# Antibody changes at the RelE interface

The target is the addiction module toxin RelE: MELESTPVFDKDVKRLDRSERKLLQELLEKIQQQPEAGKPMEHHANVFSKRTEHRRVVYQVKQQEGKILLLLYKNRDEAYEELRKMKL

The starting antibody Fv, numbered sequentially along each chain (H: heavy, L: light; RelE residues have no prefix): VH: QVQLVQSGGEVKKPGASVKVSCKASGYGFSLLIISWVRQAPGQGLEWMGWIDTLEGDTKYAQKVQGRVSMTIDTHTSTANMELRSLRSDDTAVYYCAKTFGFVGSSLLLSALPVWGQGTTVTVSS VL: DVVMTQSPLSLPVTLGQPASISCRSSQSLLSSKGKTGLSWFQQRPGQSPRRLIYKASNRSSGVPDRFSGSGSGTDFTLKISRVEAEDVGVYYCMQSLQTPWTFGGGTKVEIK

A model of the two together, with the target as the first chain:
Amino acid sequence: MELESTPVFDKDVKRLDRSERKLLQELLEKIQQQPEAGKPMEHHANVFSKRTEHRRVVYQVKQQEGKILLLLYKNRDEAYEELRKMKL
Amino acid sequence: QVQLVQSGGEVKKPGASVKVSCKASGYGFSLLIISWVRQAPGQGLEWMGWIDTLEGDTKYAQKVQGRVSMTIDTHTSTANMELRSLRSDDTAVYYCAKTFGFVGSSLLLSALPVWGQGTTVTVSS
Amino acid sequence: DVVMTQSPLSLPVTLGQPASISCRSSQSLLSSKGKTGLSWFQQRPGQSPRRLIYKASNRSSGVPDRFSGSGSGTDFTLKISRVEAEDVGVYYCMQSLQTPWTFGGGTKVEIK
């Protein structure tokens, strides 16, 4: 399945330093390998999260399109807040 | 859907330069590797190099090193490839292609999932 | 540079029959994480290349299941279980383990 970013995800990752980008890289590799191994997000079918110590990638699995849409890279409270605003 | 739309074909004389643009549409433009691949008439595919859209780091194939420049414009979600000092054997269709990932990441083993439509560059005297 | 060698160069096939294309690399395409950097592309006449297979055996979304990839290390095979008229074109293998990324010379599939 193919990973795709969103404008919000792009903004969330823009200012990561090198060590933070390496953590994100490892997380994205795991997500691509097993997308449904992430934590299911409440109230949003086919939306999952997978975390580092401080942040999580929130992503949507779009099976019919063969893609994984990267929605957010934020801490828990911010991720819930932003996800609530999205029309998924 | 992310699509890659390239600039129109060009006819150039030997010694000139050409700049081919590749505009990404759809979702985000970060965390991409934009590769350029060319195909001479009746020939196979030749990877020319890439640029990452996060930091603008480039890698060029040795055959075009010194004559090629790849750049990005994040405001317009556009990658550009300029080839200078054109020769007749630079006549080819030039493709851009994208890969989600980082330089050095195993994500790049997905290779080239999305391709532009191609831009024909003809170099003739 | 990793040299990619395809065979055959030309493959005339009968509709409904299987087809098989070989690709060999000059060095192993297995990464340190156990993934294989080998992909297959189809280029129909007059079109851009289209990825069929990545990581040796993973079919791209929208690619019919009559296409399959196999192999490991340095020897790889693309199979079409039942060739259809729309499968006419040139097929390329490519390695993406290390730069420069390199393609095989291509295999032209045509209906005889």

All structures and outcomes here are computed predictions, not measurements.

## H:F29Y and H:T53S

In the starting design, our reference, the backbone of H:Phe29 (CDR-H1) hydrogen-bonds to RelE's Asp10, while H:Thr53 (CDR-H2) makes no steady contact. What are these changes likely to do to binding?

They likely diminish it. H:Tyr29 only grazes Asp10, and H:Ser53 stays uninvolved. The lost bond suggests a shifted loop.

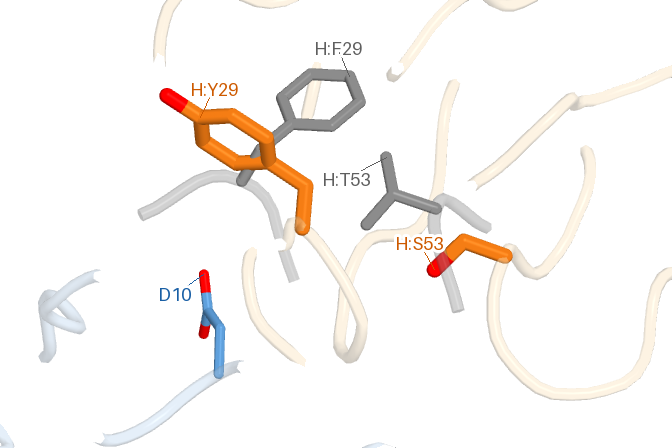
H:F29Y and H:T53S with Asp10, showing old side chains in gray, new ones in orange and target residues in blue. Here and below, any dashes link polar atoms that lie close in one sampled model; some don't hold up in repeat predictions, and the text doesn't count them.

## H:E55D and H:V103P

H:Glu55 (CDR-H2) forms a salt bridge with Arg21; H:Val103 (CDR-H3) has no steady partner. Does this mutant bind more tightly than the reference?

No, less tightly, by prediction. H:Asp55 keeps the bridge and H:Pro103 brushes Arg21 and Gln25, but CDR-H1 loses its bond to Ser5 and its packing on Leu69. That rearrangement may be the cost.

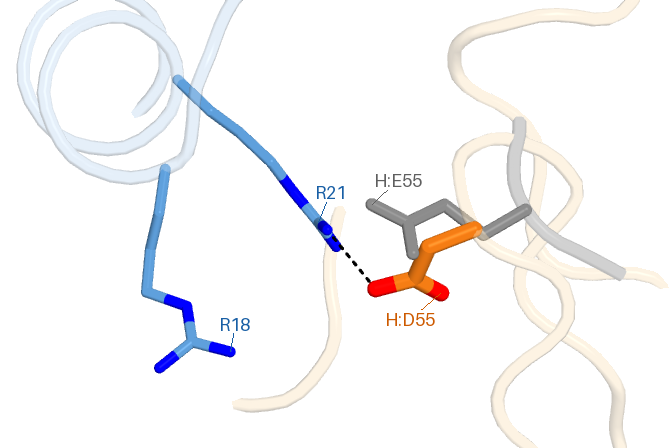
H:E55D with Arg18 and Arg21.

## H:L54Y and H:L107Y

H:Leu54 (CDR-H2) rests against Arg21, and H:Leu107 (CDR-H3) against Leu3, Leu28, Glu29 and Gln32. Does binding go down?

Yes, predicted binding falls sharply. Both tyrosines add hydrogen bonds to RelE's backbone, yet H:Ser105 loses its bond to Glu29 and H:Phe100 leaves Glu4. The bulky rings may displace their neighbors.

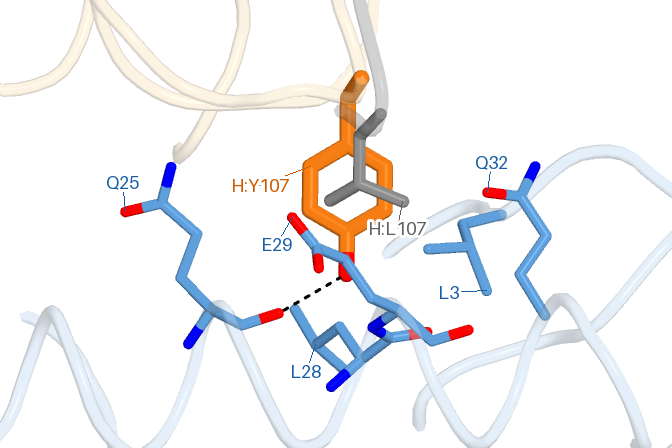
H:L107Y with Leu3, Gln25, Leu28, Glu29 and Gln32.

## H:G28R and L:K35S

H:Gly28 (CDR-H1) pairs backbone to backbone with Ser5, and L:Lys35 (CDR-L1) hydrogen-bonds to Gln33. How is binding strength affected?

Predicted strength decreases. H:Arg28 merely skims Pro7 and Asp10, L:Ser35 loses contact, and CDR-H1's backbone bonds to Ser5 and Asp10 disappear. Glycine's small size and flexibility probably suit this close approach.

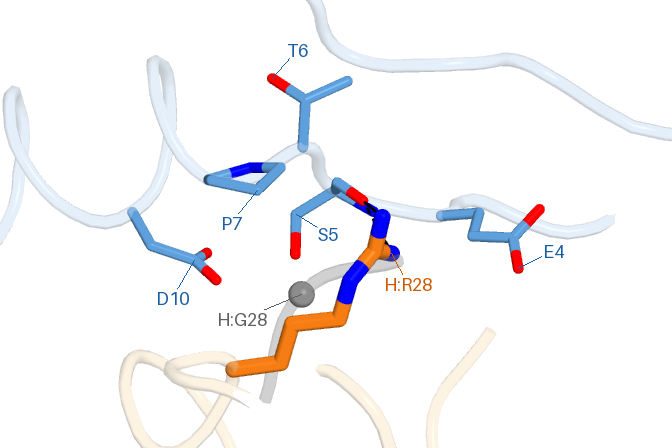
H:G28R with Glu4, Ser5, Thr6, Pro7 and Asp10.

## H:G28I and H:L107D

These changes replace the glycine bonded to Ser5 and the leucine lying on Leu3 and Leu28. Is binding predicted to drop?

Yes, steeply. No reliable pose emerges, so contacts cannot explain it. Plausibly, branched isoleucine crowds the backbone, or aspartate puts a charge between hydrophobic residues and acidic Glu29.

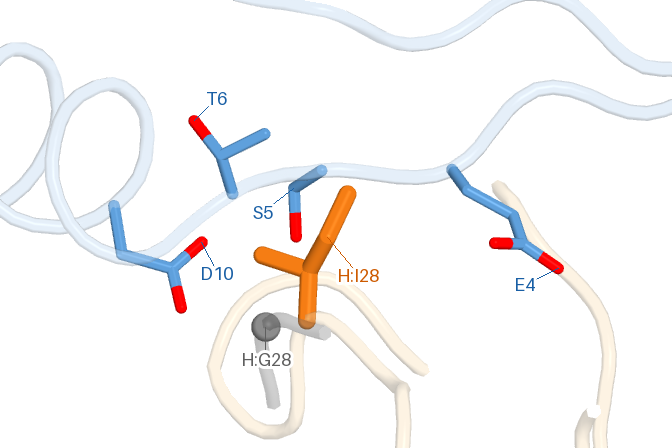
H:G28I, laid onto the reference pose, with Glu4, Ser5, Thr6 and Asp10.

## H:F29V and L:S61A

H:Phe29 bonds to Asp10 through its backbone, while L:Ser61 (CDR-L2) lightly touches Gln64, Glu65 and Gly66. What is the likely effect on binding?

It likely weakens. H:Val29 and L:Ala61 only brush Asp10 and Glu65, respectively, and H:Gly28 loses Ser5. The phenyl ring may help position the loop's backbone.

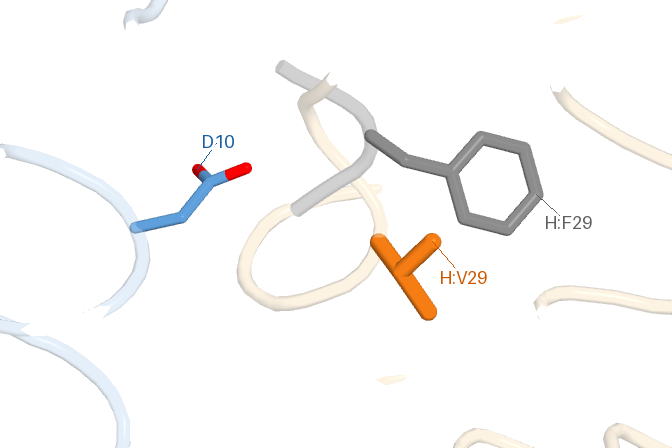
H:F29V with Asp10.

## H:G28N and H:L107Y

H:Gly28 pairs with Ser5, and H:Leu107 covers Leu3, Leu28, Glu29 and Gln32. Do asparagine and tyrosine give tighter binding?

No, predicted binding is far weaker. The model finds no trustworthy pose, leaving the cause uncertain, though both changes add bulk where the fit may already be snug.

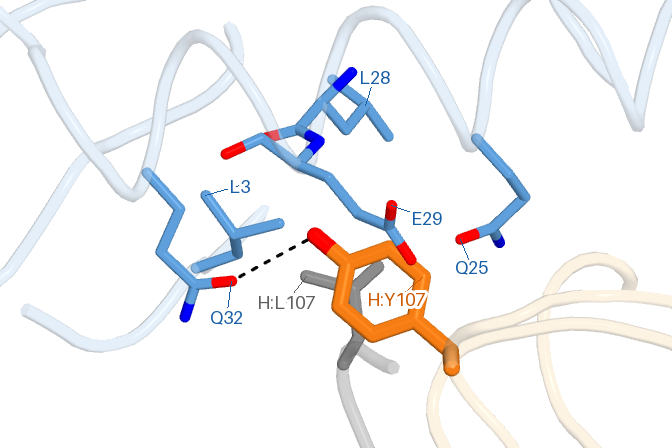
H:L107Y with Leu3, Gln25, Leu28, Glu29 and Gln32.

## H:F29Y and H:S105R

H:Phe29 bonds to Asp10, while H:Ser105 (CDR-H3) sits against Gln25 and hydrogen-bonds to Glu29. Does binding decline?

Yes, greatly, in the prediction. H:Tyr29 grazes Ser5 and Asp10, and H:Arg105 finds no steady partner despite the nearby acid. H:Ser106 also loses its backbone bond to Glu29, suggesting that arginine is too long here.

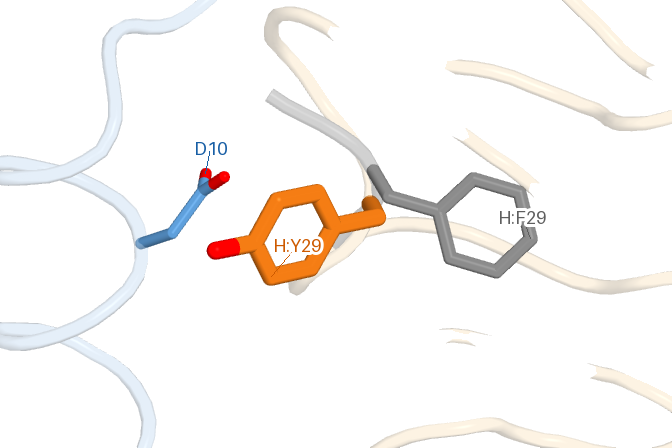
H:F29Y with Asp10.

## H:G28S and H:S110G

H:Gly28 bonds to Ser5; H:Ser110 (CDR-H3) makes slight contact with Glu2 and Gln32. What happens to binding strength?

It is predicted to decrease. H:Ser28 keeps the Ser5 bond, touches Thr6 and bonds to Asp10, but H:Phe29 loses its own Asp10 bond, and H:Gly110 loses contact. The new bond may just replace an existing one.

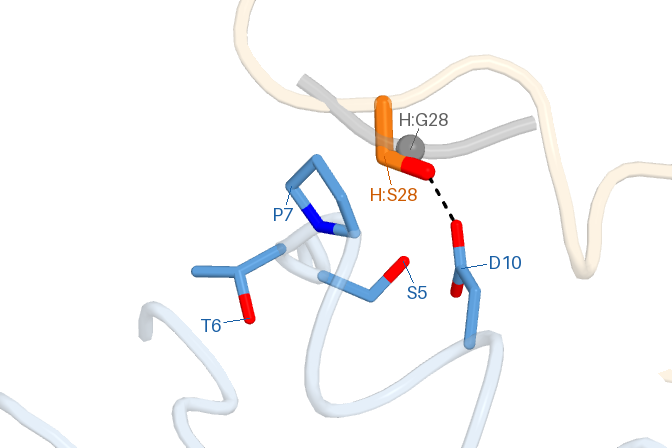
H:G28S with Ser5, Thr6, Pro7 and Asp10.

## H:G28S and H:E55D

The original residues supply the backbone bond to Ser5 and the salt bridge to Arg21. Should we expect binding to drop?

Yes, a drop is predicted. H:Asp55 preserves the bridge, but H:Ser28 trades Ser5 for Asp10. Packing on Glu2 and Glu4 also goes, and new light-chain hydrogen bonds apparently do not compensate.

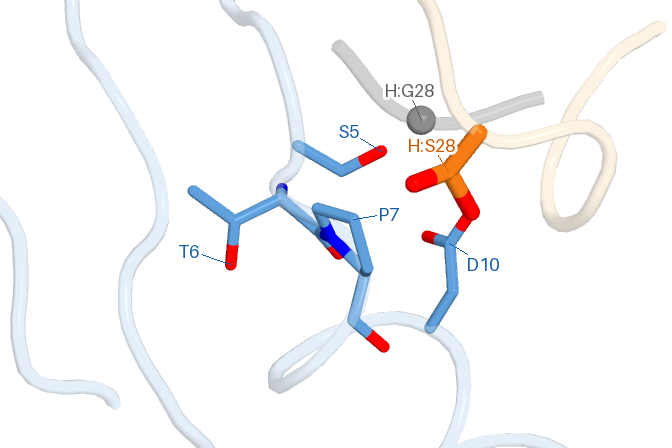
H:G28S with Ser5, Thr6, Pro7 and Asp10.

## L:K33R and L:Y54R

L:Lys33 (CDR-L1) forms a salt bridge with Glu29, and framework residue L:Tyr54 hydrogen-bonds to Met1's backbone. What are two arginines likely to do to binding?

They likely reduce it. L:Arg33 retains the bridge, while L:Arg54 only skims Met1, Glu2 and Gln32. Tyrosine's rigid ring probably places a donor better for Met1.

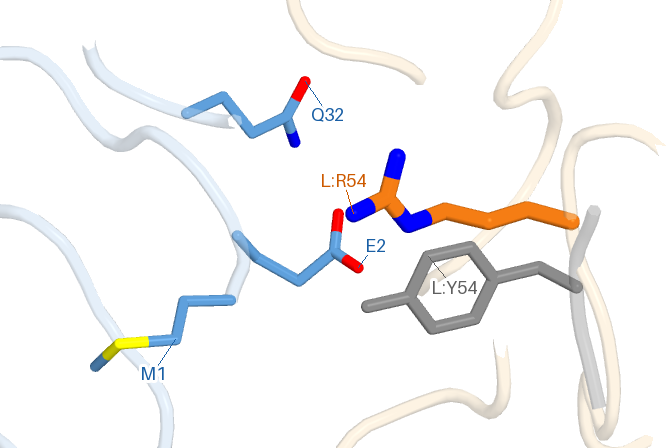
L:Y54R with Met1, Glu2 and Gln32.

## H:F29M and H:S105A

H:Phe29 bonds to Asp10, and H:Ser105 contacts Gln25 and Glu29. Does this mutant hold RelE more tightly?

No, the predicted hold is looser. H:Met29 loses the Asp10 bond, as tyrosine and valine did. H:Ala105 still meets Gln25 but lacks a hydroxyl for Glu29. Either loss could matter.

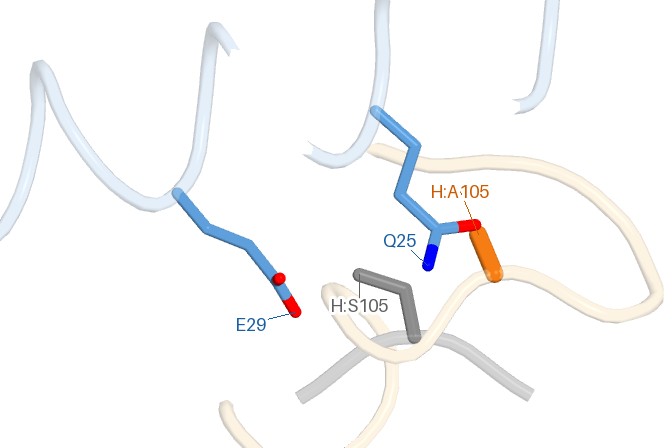
H:S105A with Gln25 and Glu29.

## H:S106L and L:K35L

H:Ser106 (CDR-H3) hydrogen-bonds to Glu29 through both backbone and side chain; L:Lys35 bonds to Gln33. Does binding go down?

No, predicted binding goes up, and this mutant becomes the reference. H:Leu106 keeps the backbone bond and packs against Glu29, while L:Leu35 lies against Gln33. L:Lys55 gains a bond to Gln32, though L:Lys33 loses its salt bridge. Covering the carbon stems of polar residues may be worth more than exposed hydrogen bonds, but the two leucines' contributions cannot be separated.

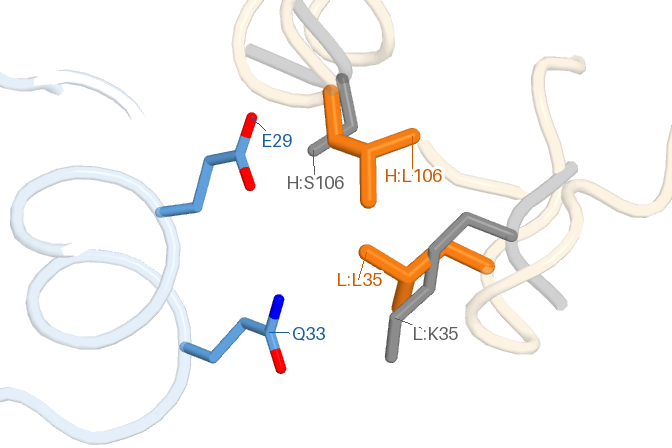
H:S106L and L:K35L with Glu29 and Gln33.

## H:S30T and H:S105R

H:Ser30 (CDR-H1) touches and hydrogen-bonds to Asp10, while H:Ser105 engages Gln25 and Glu29. How does binding strength respond?

Predicted strength falls far below the reference. H:Thr30 packs on Asp10 and Lys14 without the bond, and H:Arg105 just brushes Lys22 and Gln25. H:Gly28 loses Ser5 and H:Phe102 leaves Leu28, again suggesting that arginine fits poorly.

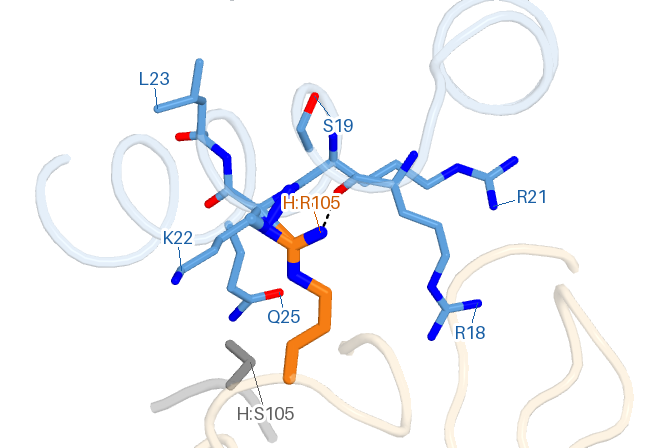
H:S105R, with the old binder laid onto the new pose, beside Arg18, Ser19, Arg21, Lys22, Leu23 and Gln25.

## H:S30A and H:V103P

H:Ser30 bonds to and rests on Asp10; H:Val103 grazes Gln25. Is binding predicted to drop?

No, it is predicted to rise, making this mutant the reference. H:Ala30 stays against Asp10 and bonds through its backbone, so the hydroxyl seems dispensable. H:Pro103 has no steady contact. It might stiffen CDR-H3, but it also appeared in a weaker mutant with H:E55D, and neither change here is tested alone.

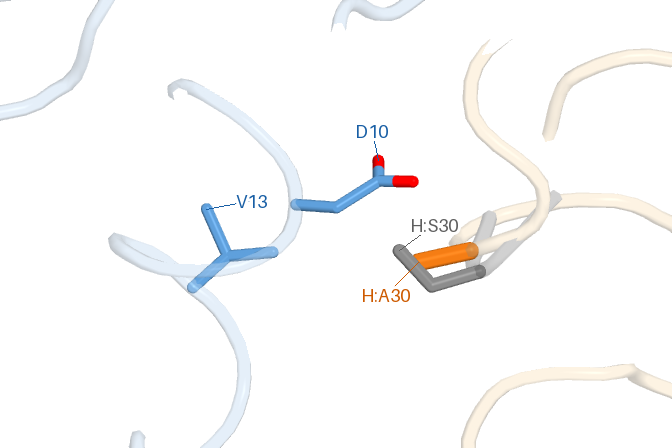
H:S30A with Asp10 and Val13.

## H:A30P and L:Y54Q

H:Ala30 makes a backbone bond to Asp10, and L:Tyr54 bonds to Met1. What is likely to happen to binding?

It likely weakens. H:Pro30 touches Asp10 and Lys14 but has no backbone NH to donate, and H:Phe29 loses its Asp10 bond too, although H:Gly28 gains one. L:Gln54 bonds to Glu2 instead of Met1. Both exchanges may contribute.

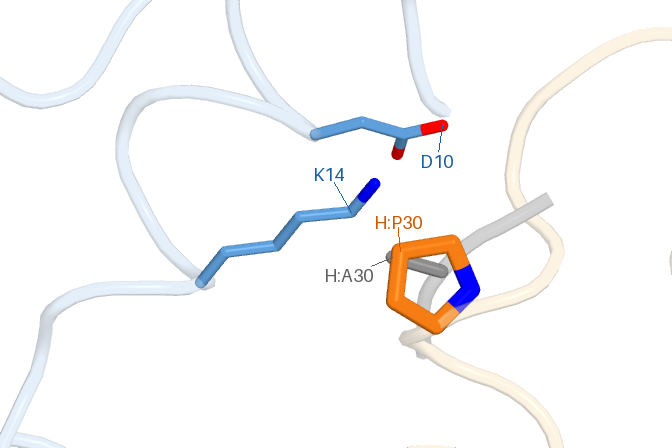
H:A30P with Asp10 and Lys14.

## What RelE wants from a binder

The best design carries H:S30A, H:V103P, H:S106L and L:K35L. Its modelled interface is confident, and its predicted binding is far better than the starting design's.

Its sequence is: VH: QVQLVQSGGEVKKPGASVKVSCKASGYGFALLIISWVRQAPGQGLEWMGWIDTLEGDTKYAQKVQGRVSMTIDTHTSTANMELRSLRSDDTAVYYCAKTFGFPGSLLLLSALPVWGQGTTVTVSS VL: DVVMTQSPLSLPVTLGQPASISCRSSQSLLSSKGLTGLSWFQQRPGQSPRRLIYKASNRSSGVPDRFSGSGSGTDFTLKISRVEAEDVGVYYCMQSLQTPWTFGGGTKVEIK

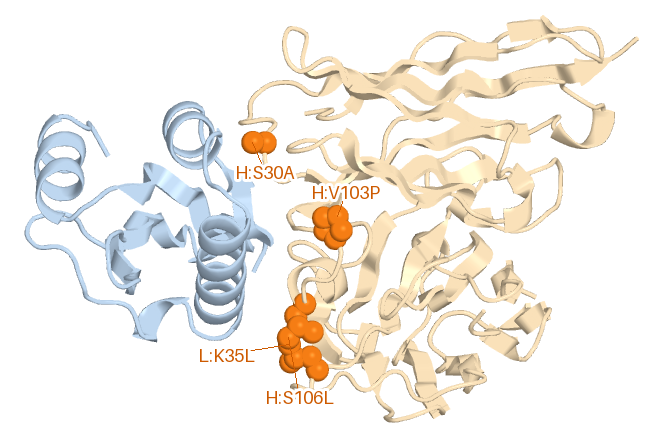
The whole final complex, with RelE pale blue, the antibody pale orange and side chains that differ from the start as orange spheres.

The predictions favor a hydrophobic CDR-H3 center, with H:Phe100 on Leu3, Leu28 and Leu70, and both H:Phe102 and H:Leu107 on Leu28. Beside it, they favor a small serine at H:105 against Gln25 and leucine at H:106 against Glu29, introduced together with leucine at L:35.

In CDR-H1, they favor H:Gly28, H:Phe29 and a small H:Ala30, with the latter two offering backbone bonds to Asp10, while H:Leu31 covers Phe9 and Val13. Around the edge, the favored design pairs H:Glu55 with Arg21, L:Arg51 with Glu2, L:Tyr54 with Met1, and H:Ser110 and L:Lys55 with Gln32.

Since changes always come in pairs, individual blame is inferred. Still, the predictions argue against replacing H:Gly28, H:Phe29 or L:Tyr54, shortening H:Glu55, or placing threonine or proline at H:30. The largest predicted losses all involve arginine at H:105 or tyrosine or aspartate at H:107.